Client: How does a binder cover a surface that mixes charged and oily side chains, when burying a charge means stripping away its water?

Consultant: That is the problem on this type II toxin-antitoxin RelE/ParE family toxin from Streptomyces, where the site spans a helix and a loop. All structures and outcomes here come from computation, not experiment.

Client: The target is: MSELYQVELEPEVTQWLDGLSDKHFGKVDDASGLLAELGPAMPMPLARPLRDGVWELRLVLGDIDARITYWIAPDRRIVFLTWFRKTQQHEEKQIARAVLARKQCEAEHGPADADFHRSASNGGMP

The starting nanobody, numbered sequentially along its chain, is: QVQLQESGGGLVQPGGSLRLSCAASGTDFILKNAGWYRQAPGKERELVASILSGDIPAYAESVEGRFTISRDNVKNTLYLQMNSLKPEDTAMYYCRDRRSNSWGQGTQVTVSS

Predicted complex (target, then binder):
Amino acid sequence: MSELYQVELEPEVTQWLDGLSDKHFGKVDDASGLLAELGPAMPMPLARPLRDGVWELRLVLGDIDARITYWIAPDRRIVFLTWFRKTQQHEEKQIARAVLARKQCEAEHGPADADFHRSASNGGMP
Amino acid sequence: QVQLQESGGGLVQPGGSLRLSCAASGTDFILKNAGWYRQAPGKERELVASILSGDIPAYAESVEGRFTISRDNVKNTLYLQMNSLKPEDTAMYYCRDRRSNSWGQGTQVTVSS
Repeated sequence: MSELYQVELEPEVTQWLDGLSDKHFGKVDDASGLLAELGPAMPMPLARPLRDGVWELRLVLGDIDARITYWIAPDRRIVFLTWFRKTQQHEEKQIARAVLARKQCEAEHGPADADFHRSASNGGMP
Repeated sequence: QVQLQESGGGLVQPGGSLRLSCAASGTDFILKNAGWYRQAPGKERELVASILSGDIPAYAESVEGRFTISRDNVKNTLYLQMNSLKPEDTAMYYCRDRRSNSWGQGTQVTVSS
């Protein structure tokens, strides 16, 4: 099997995950692990392309139809950009927000390397 | 310790069907993040189908629409229904539990006339 992608989190996603129950966090962890294995091969309905290189990871957490937006950065990295609760068929404001987050992430350091490694080094909770 | 045992492989003609089973054992174990992988001779092992804890299946493009993954939580057993089999599906098929990173020993599927 190919080498795993490294998953990195923007602060919005980290804060959201910190507030999840153990059960719901387990579901996110399962999905993110599969995404780390498959990268761009992650199939629908689990992943859907949005635009401008941004994707969404689809999750059901009890009553919440959740989305984590992400992009695949150079050097086999996957960056979780934003999250939102799906309430409409078309979520243009959320897509635009995720695209902006990708552009800001990419612009700050060429590769998103420094920001995302900073986030990963802080996330040592069991 | 999770232990996995595959069964149901065999020789089948093109267009035929097989149902693979993966029995899991271990104290208080439930297959919550599991999948089927396959490896043909001389090739890398590849994901065939996965099922996440919400019973959301995912399939490799090459098997979409032909294979169905399912789980029986009472029997702690993972299944792969394989329909419309092709010679390209010939491989050793492995069950995997991703949470424990455990693999079964494999079951051979051979599709030939």

Binder R96, in CDR3, forms a salt bridge with target E37. True or false: R96Y would outperform the starting design.

Consultant: False; it is predicted to bind far worse. No reliable pose emerges, probably because tyrosine cannot balance the glutamate's charge.

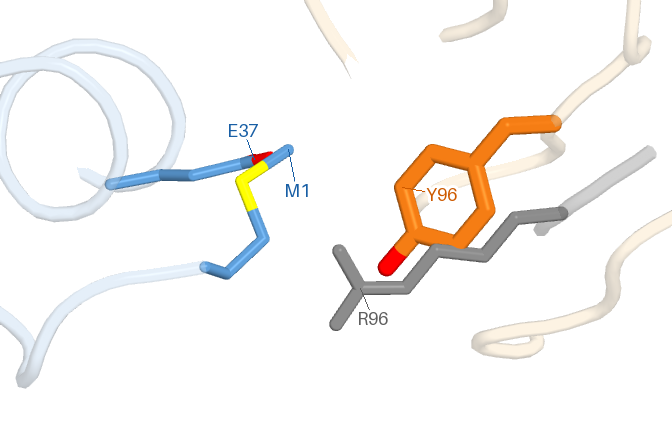
R96Y near target M1 and E37, with the old side chain gray, the new one orange and target residues blue. These views use one predicted model apiece and draw its polar contacts as dashes; the description keeps to bonds found in a majority of the models.

Client: Binder A58, in CDR2, rests against target P43 and L46. Is binding gained or reduced with A58R?

Consultant: Greatly reduced, in the prediction. The complex has no convincing arrangement; arginine is probably too long and polar for this oily spot.

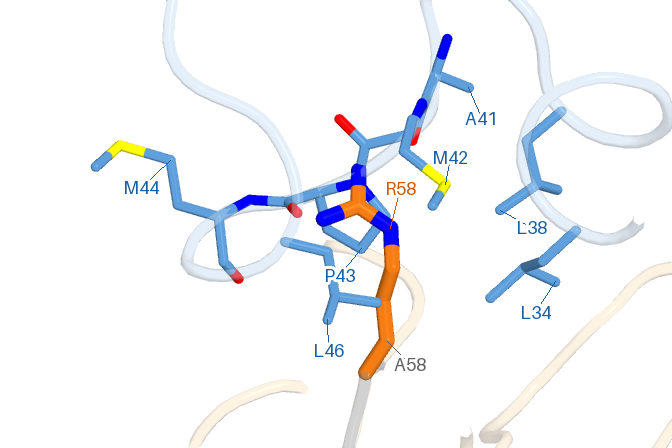
A58R laid onto the earlier pose, near target L38, P43 and L46.

Client: Binder R98, in CDR3, pairs with target E37, touches L34 and hydrogen-bonds to the G33 backbone. Is R98T an upgrade or a downgrade?

Consultant: A large predicted downgrade. Its placement is uncertain, and threonine presumably lacks the necessary reach and charge.

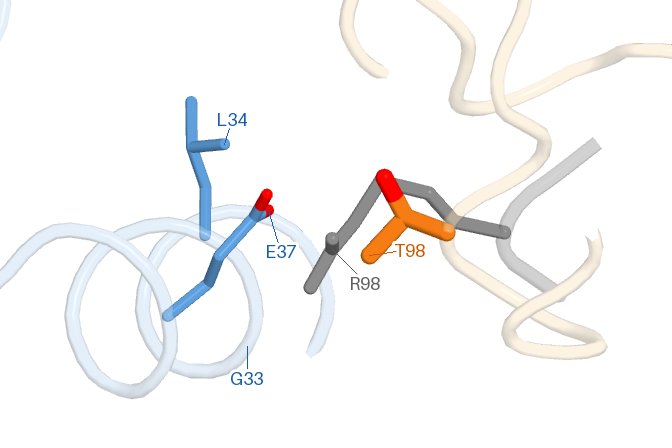
R98T near target G33, L34 and E37.

Client: A58G removes the methyl group facing target P43 and L46. True or false: it would bind better.

Consultant: False; the two are expected to tie. Glycine only grazes target P43, M44 and L46, and binder W103 leaves target M1. The methyl seems dispensable, and I keep the starting design.

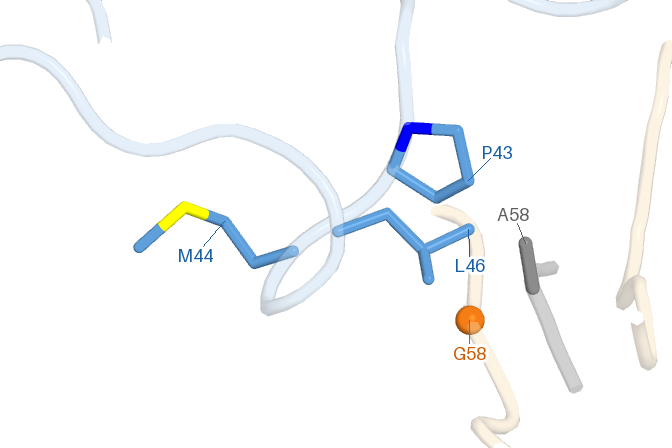
A58G near target P43, M44 and L46.

Client: Binder N33, in CDR1, hydrogen-bonds to target D30; L52, in CDR2, touches target A31 and L46; R98 pairs with target E37. Is binding gained or reduced with N33F, L52I and R98Y?

Consultant: Sharply reduced, by prediction, with no dependable pose. Aromatic rings replace polar partners of acidic residues, a plausible cost, but no mutation can be singled out.

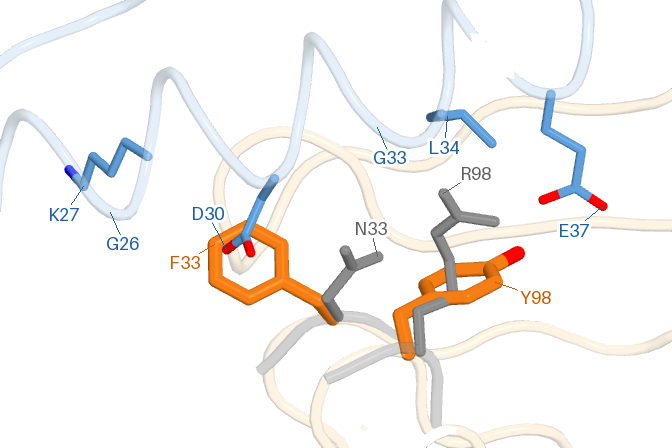
R98Y and N33F laid onto the earlier pose, near target D30, G33 and E37.

Client: Binder S50, in CDR2, just brushes target L34. Is S50W an upgrade or a downgrade?

Consultant: A predicted upgrade, and the best design so far. Tryptophan settles against L34, probably burying oily surface that serine leaves open. Binder N33 gains a hydrogen bond to target D30's backbone, binder I56 reaches target R58, and binder R98 presses against target G33, though the W103 contact goes.

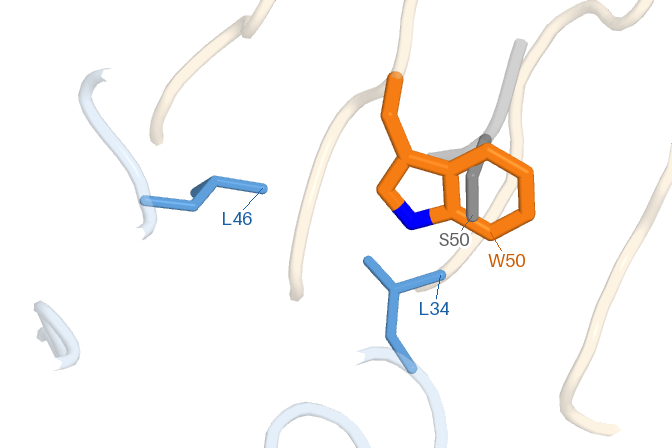
S50W near target L34 and L46.

Client: Binder N33 now leans on target D30 and bonds to its backbone. True or false: adding N33S would improve binding.

Consultant: False; it is predicted to underperform. Serine hydrogen-bonds to D30, as does binder S53's backbone, but the pose shifts. Binder R98 trades target E37 and G33 bonds for a salt bridge with D30, and I56 loses its contact. Here the exchange apparently doesn't pay.

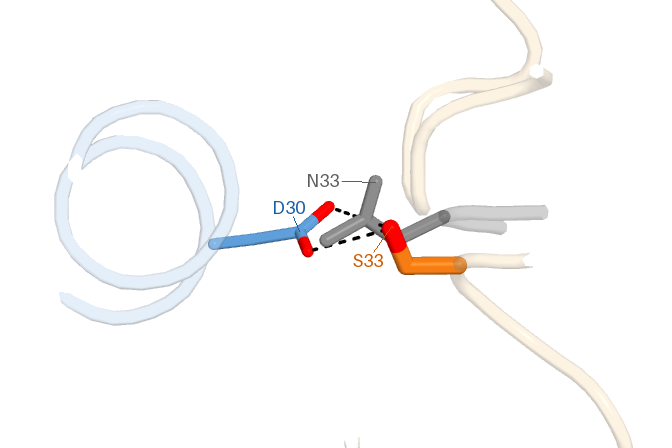
N33S beside target D30.

Client: Is binding gained or reduced with R96K, at the salt bridge to target E37?

Consultant: Much reduced, in the model. Lysine keeps the bridge, but binder R99 loses its own with target D30, and I56 leaves target R58. Charge alone seems insufficient; arginine's flat, hydrogen-bonding tip may matter.

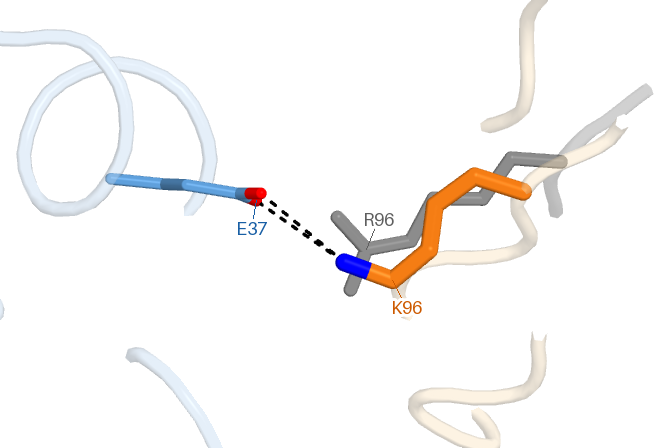
R96K beside target E37.

Client: Binder N33 bonds to target D30. In CDR2, S53 skims target K27 and D30, while G54 has no lasting contact. Is N33S with S53A and G54D an upgrade or a downgrade?

Consultant: An upgrade by prediction, so this becomes the best design so far. The pose shifts: S33 and the A53 backbone hydrogen-bond to target D30, and D54 lies just within reach of target K27. Binder R98 now bridges target D29 and D30 and bonds to D29's backbone, while L52 and I56 lose contacts. Since N33S alone hurts, its companions probably make the difference, though I can't separate them.

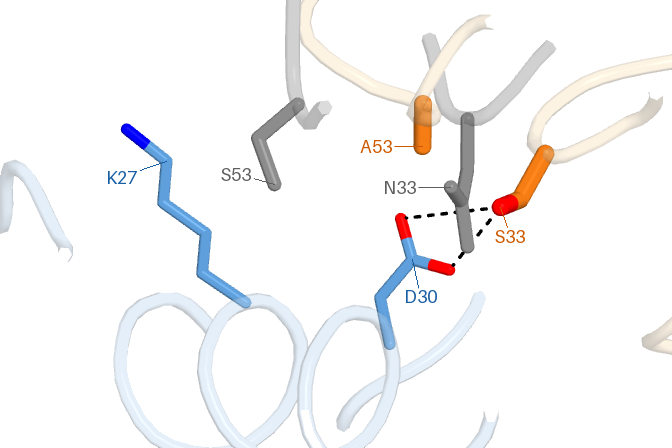
N33S and S53A near target K27 and D30.

Client: In CDR2, binder P57 grazes target P45 and A58 touches P43 and L46; R98 holds the target's aspartates. True or false: P57S with A58V and R98Y would outperform that design.

Consultant: False; predicted binding is far worse. The pose moves, S57 makes no lasting contact, V58 keeps alanine's partners, and Y98 retains only target G33. The lost salt bridges are the likeliest cause, though not isolated here.

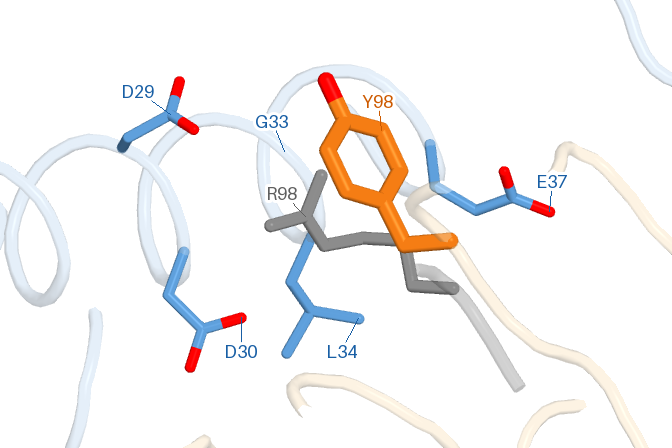
R98Y near target D29, D30 and G33.

Client: Binder W50 covers target L34, P57 grazes target P45, and N101, in CDR3, has no stable partner. Is binding gained or reduced with W50S, P57T and N101G?

Consultant: Heavily reduced, as computed. S50 still meets L34, while T57 and G101 hold nothing. Binder L52 regains target D30 and A31, but framework Y37 leaves target L38 and R98 releases target D29. I suspect the missing tryptophan, though this mutant can't establish that.

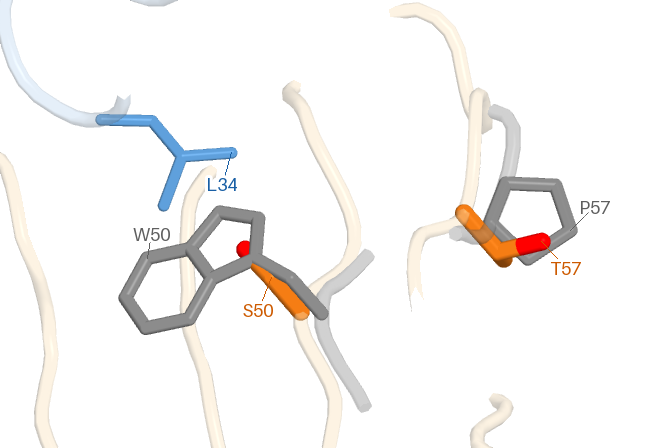
W50S and P57T, with target L34.

Client: Binder R98 bridges target D29 and D30. Is R98K an upgrade or a downgrade?

Consultant: A steep predicted downgrade. Lysine touches only target G33. Arginine's broad tip can probably engage neighboring acids and backbone together in a way lysine's amine cannot.

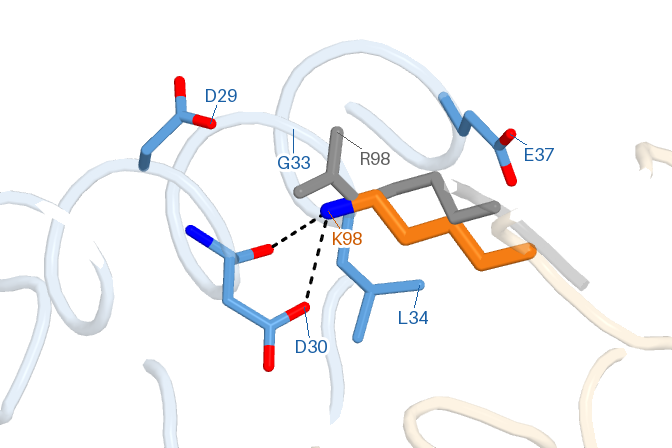
R98K near target D29, D30 and G33.

Client: Binder S33 bonds to target D30, W50 covers target L34, and R99, in CDR3, now lacks a steady partner. True or false: S33H with W50F and R99F would bind better.

Consultant: False; it is expected to fall far short. With no trustworthy pose, contacts can't explain it. Histidine may crowd D30, or phenylalanine may cover L34 less well.

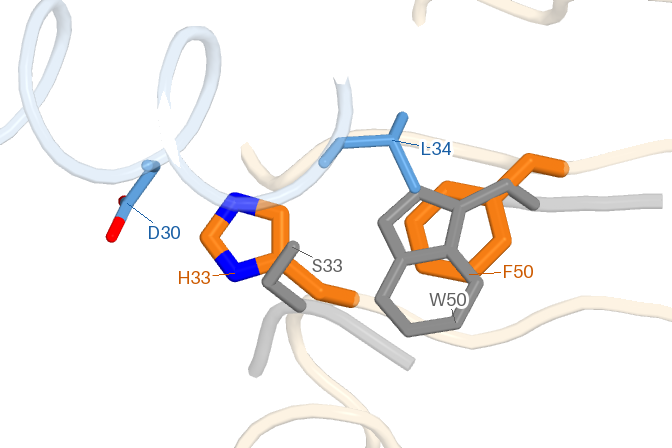
S33H and W50F near target D30 and L34.

Client: Is binding gained or reduced with W50S alone, over target L34?

Consultant: Greatly reduced, the prediction says. Serine still touches L34 and binder L52 regains target A31, but Y37 again loses target L38 and R98 loses target D29. This mutation suffices for a large drop, suggesting that tryptophan's bulk steadies the wider interface.

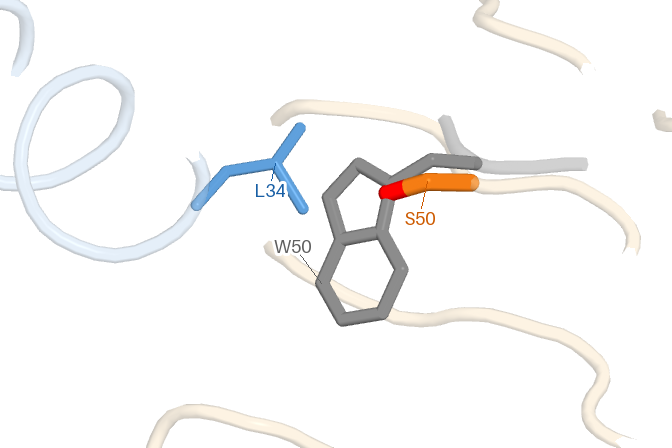
W50S beside target L34.

Client: Binder R96 still pairs with target E37. On the best design so far, is R96Y an upgrade or a downgrade?

Consultant: Again a large predicted downgrade, without a credible pose. The improvements elsewhere apparently cannot replace this charge pair.

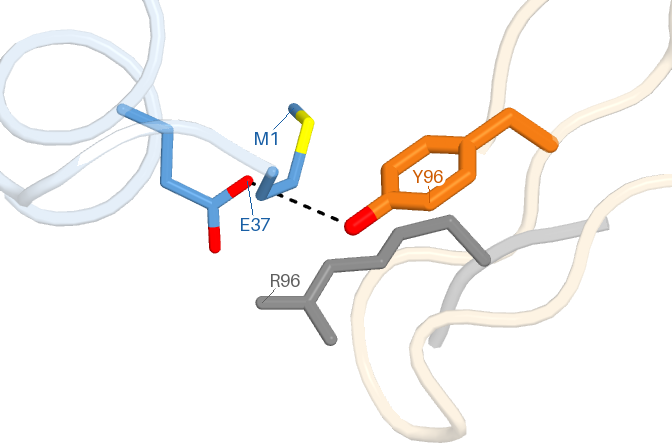
R96Y near target M1 and E37.

Client: Binder D54 grazes target K27, Y59 in CDR2 skims target P43 and M44, and R99 has no steady partner. True or false: D54F with Y59R and R99Y would bind better.

Consultant: False; it is predicted to do far worse. The model cannot place it with confidence, so the cause is unresolved.

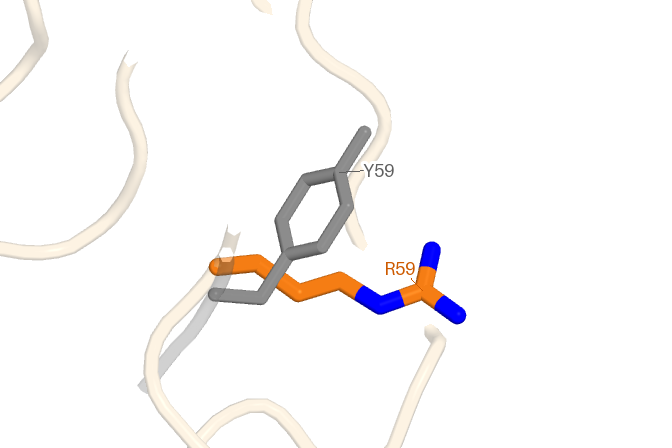
Y59R laid onto the earlier pose, with no target residue close enough to draw.

Client: Is binding gained or reduced with D54Y alone, at that light contact with target K27?

Consultant: Strongly reduced, in the prediction. Tyrosine lies against target K23 and K27, and binder R98 loses its bond to target D29's backbone. Despite the added contact, these lysines probably suit a small acid better than a bulky ring.

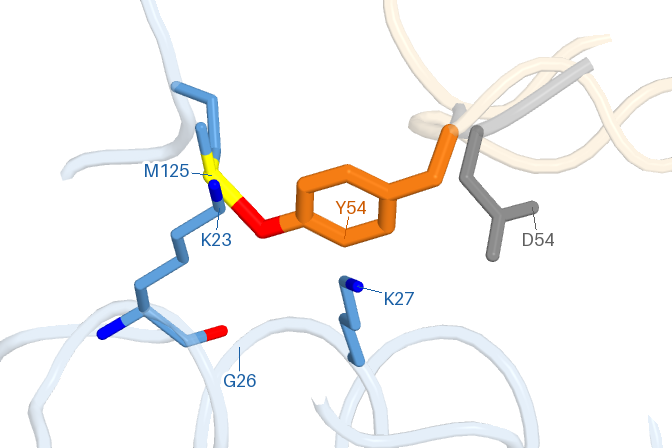
D54Y near target K23 and K27.

Client: Binder K32, in CDR1, has no regular contact; I56, in CDR2, brushes target L46; A58 touches target P43 and L46. Is K32R with I56V and A58V an upgrade or a downgrade?

Consultant: A predicted downgrade. R32 and V56 hold nothing, V58 keeps the same partners, and binder R98 sits less snugly against target D30. These small changes don't identify a cause.

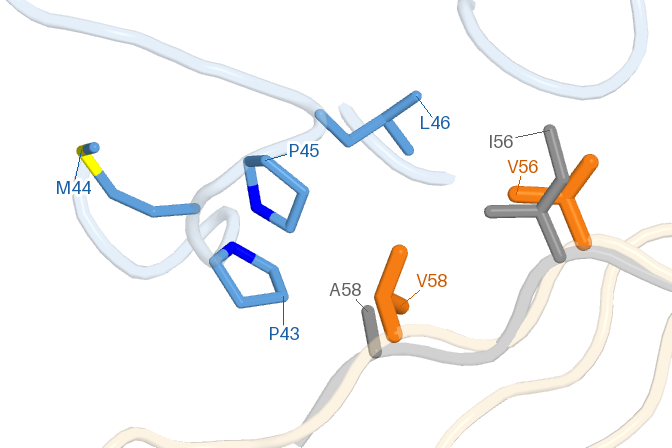
A58V and I56V near target P43, P45 and L46.

Client: Binder R99 has no steady target contact. True or false: R99K would outperform the best design so far.

Consultant: False; a tie is predicted, so I keep arginine. Lysine finds no partner either. Binder R98 loses its bonds to target D29 and some contact with D30, which cautions against blaming earlier drops on D29 alone.

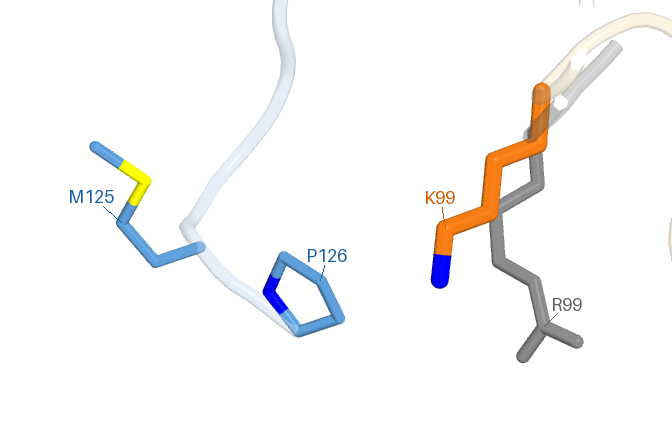
R99K near target M125 and P126.

Client: Which design is best overall?

Consultant: The one carrying N33S, S50W, S53A and G54D. It is predicted to bind far better than the start, with moderate confidence in its interface.

Its sequence is: QVQLQESGGGLVQPGGSLRLSCAASGTDFILKSAGWYRQAPGKERELVAWILADDIPAYAESVEGRFTISRDNVKNTLYLQMNSLKPEDTAMYYCRDRRSNSWGQGTQVTVSS

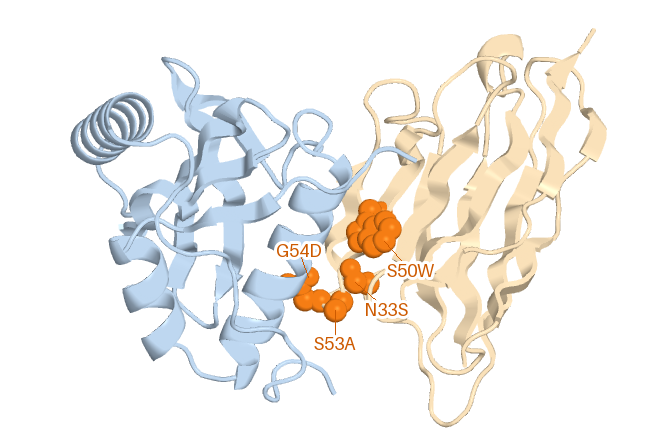
The final complex, target pale blue and binder pale orange, with side chains that differ from the start as orange spheres.

Client: What does this target want from a binder?

Consultant: The predictions favor arginine at binder 96 for target E37, arginine at 98 for target D29 and D30, and tryptophan at 50 over target L34. Binder Y37, L47 and L52 surround these, meeting target E37, L38, P43 and L46. Binder S33, A53 and D54 are favored as a set, near target D30 and K27. Position 58 suits a small side chain, and 99 tolerates lysine. The predictions argue against replacing either anchoring arginine, even with lysine, shrinking 50 to serine, or putting arginine at 58 or tyrosine at 54.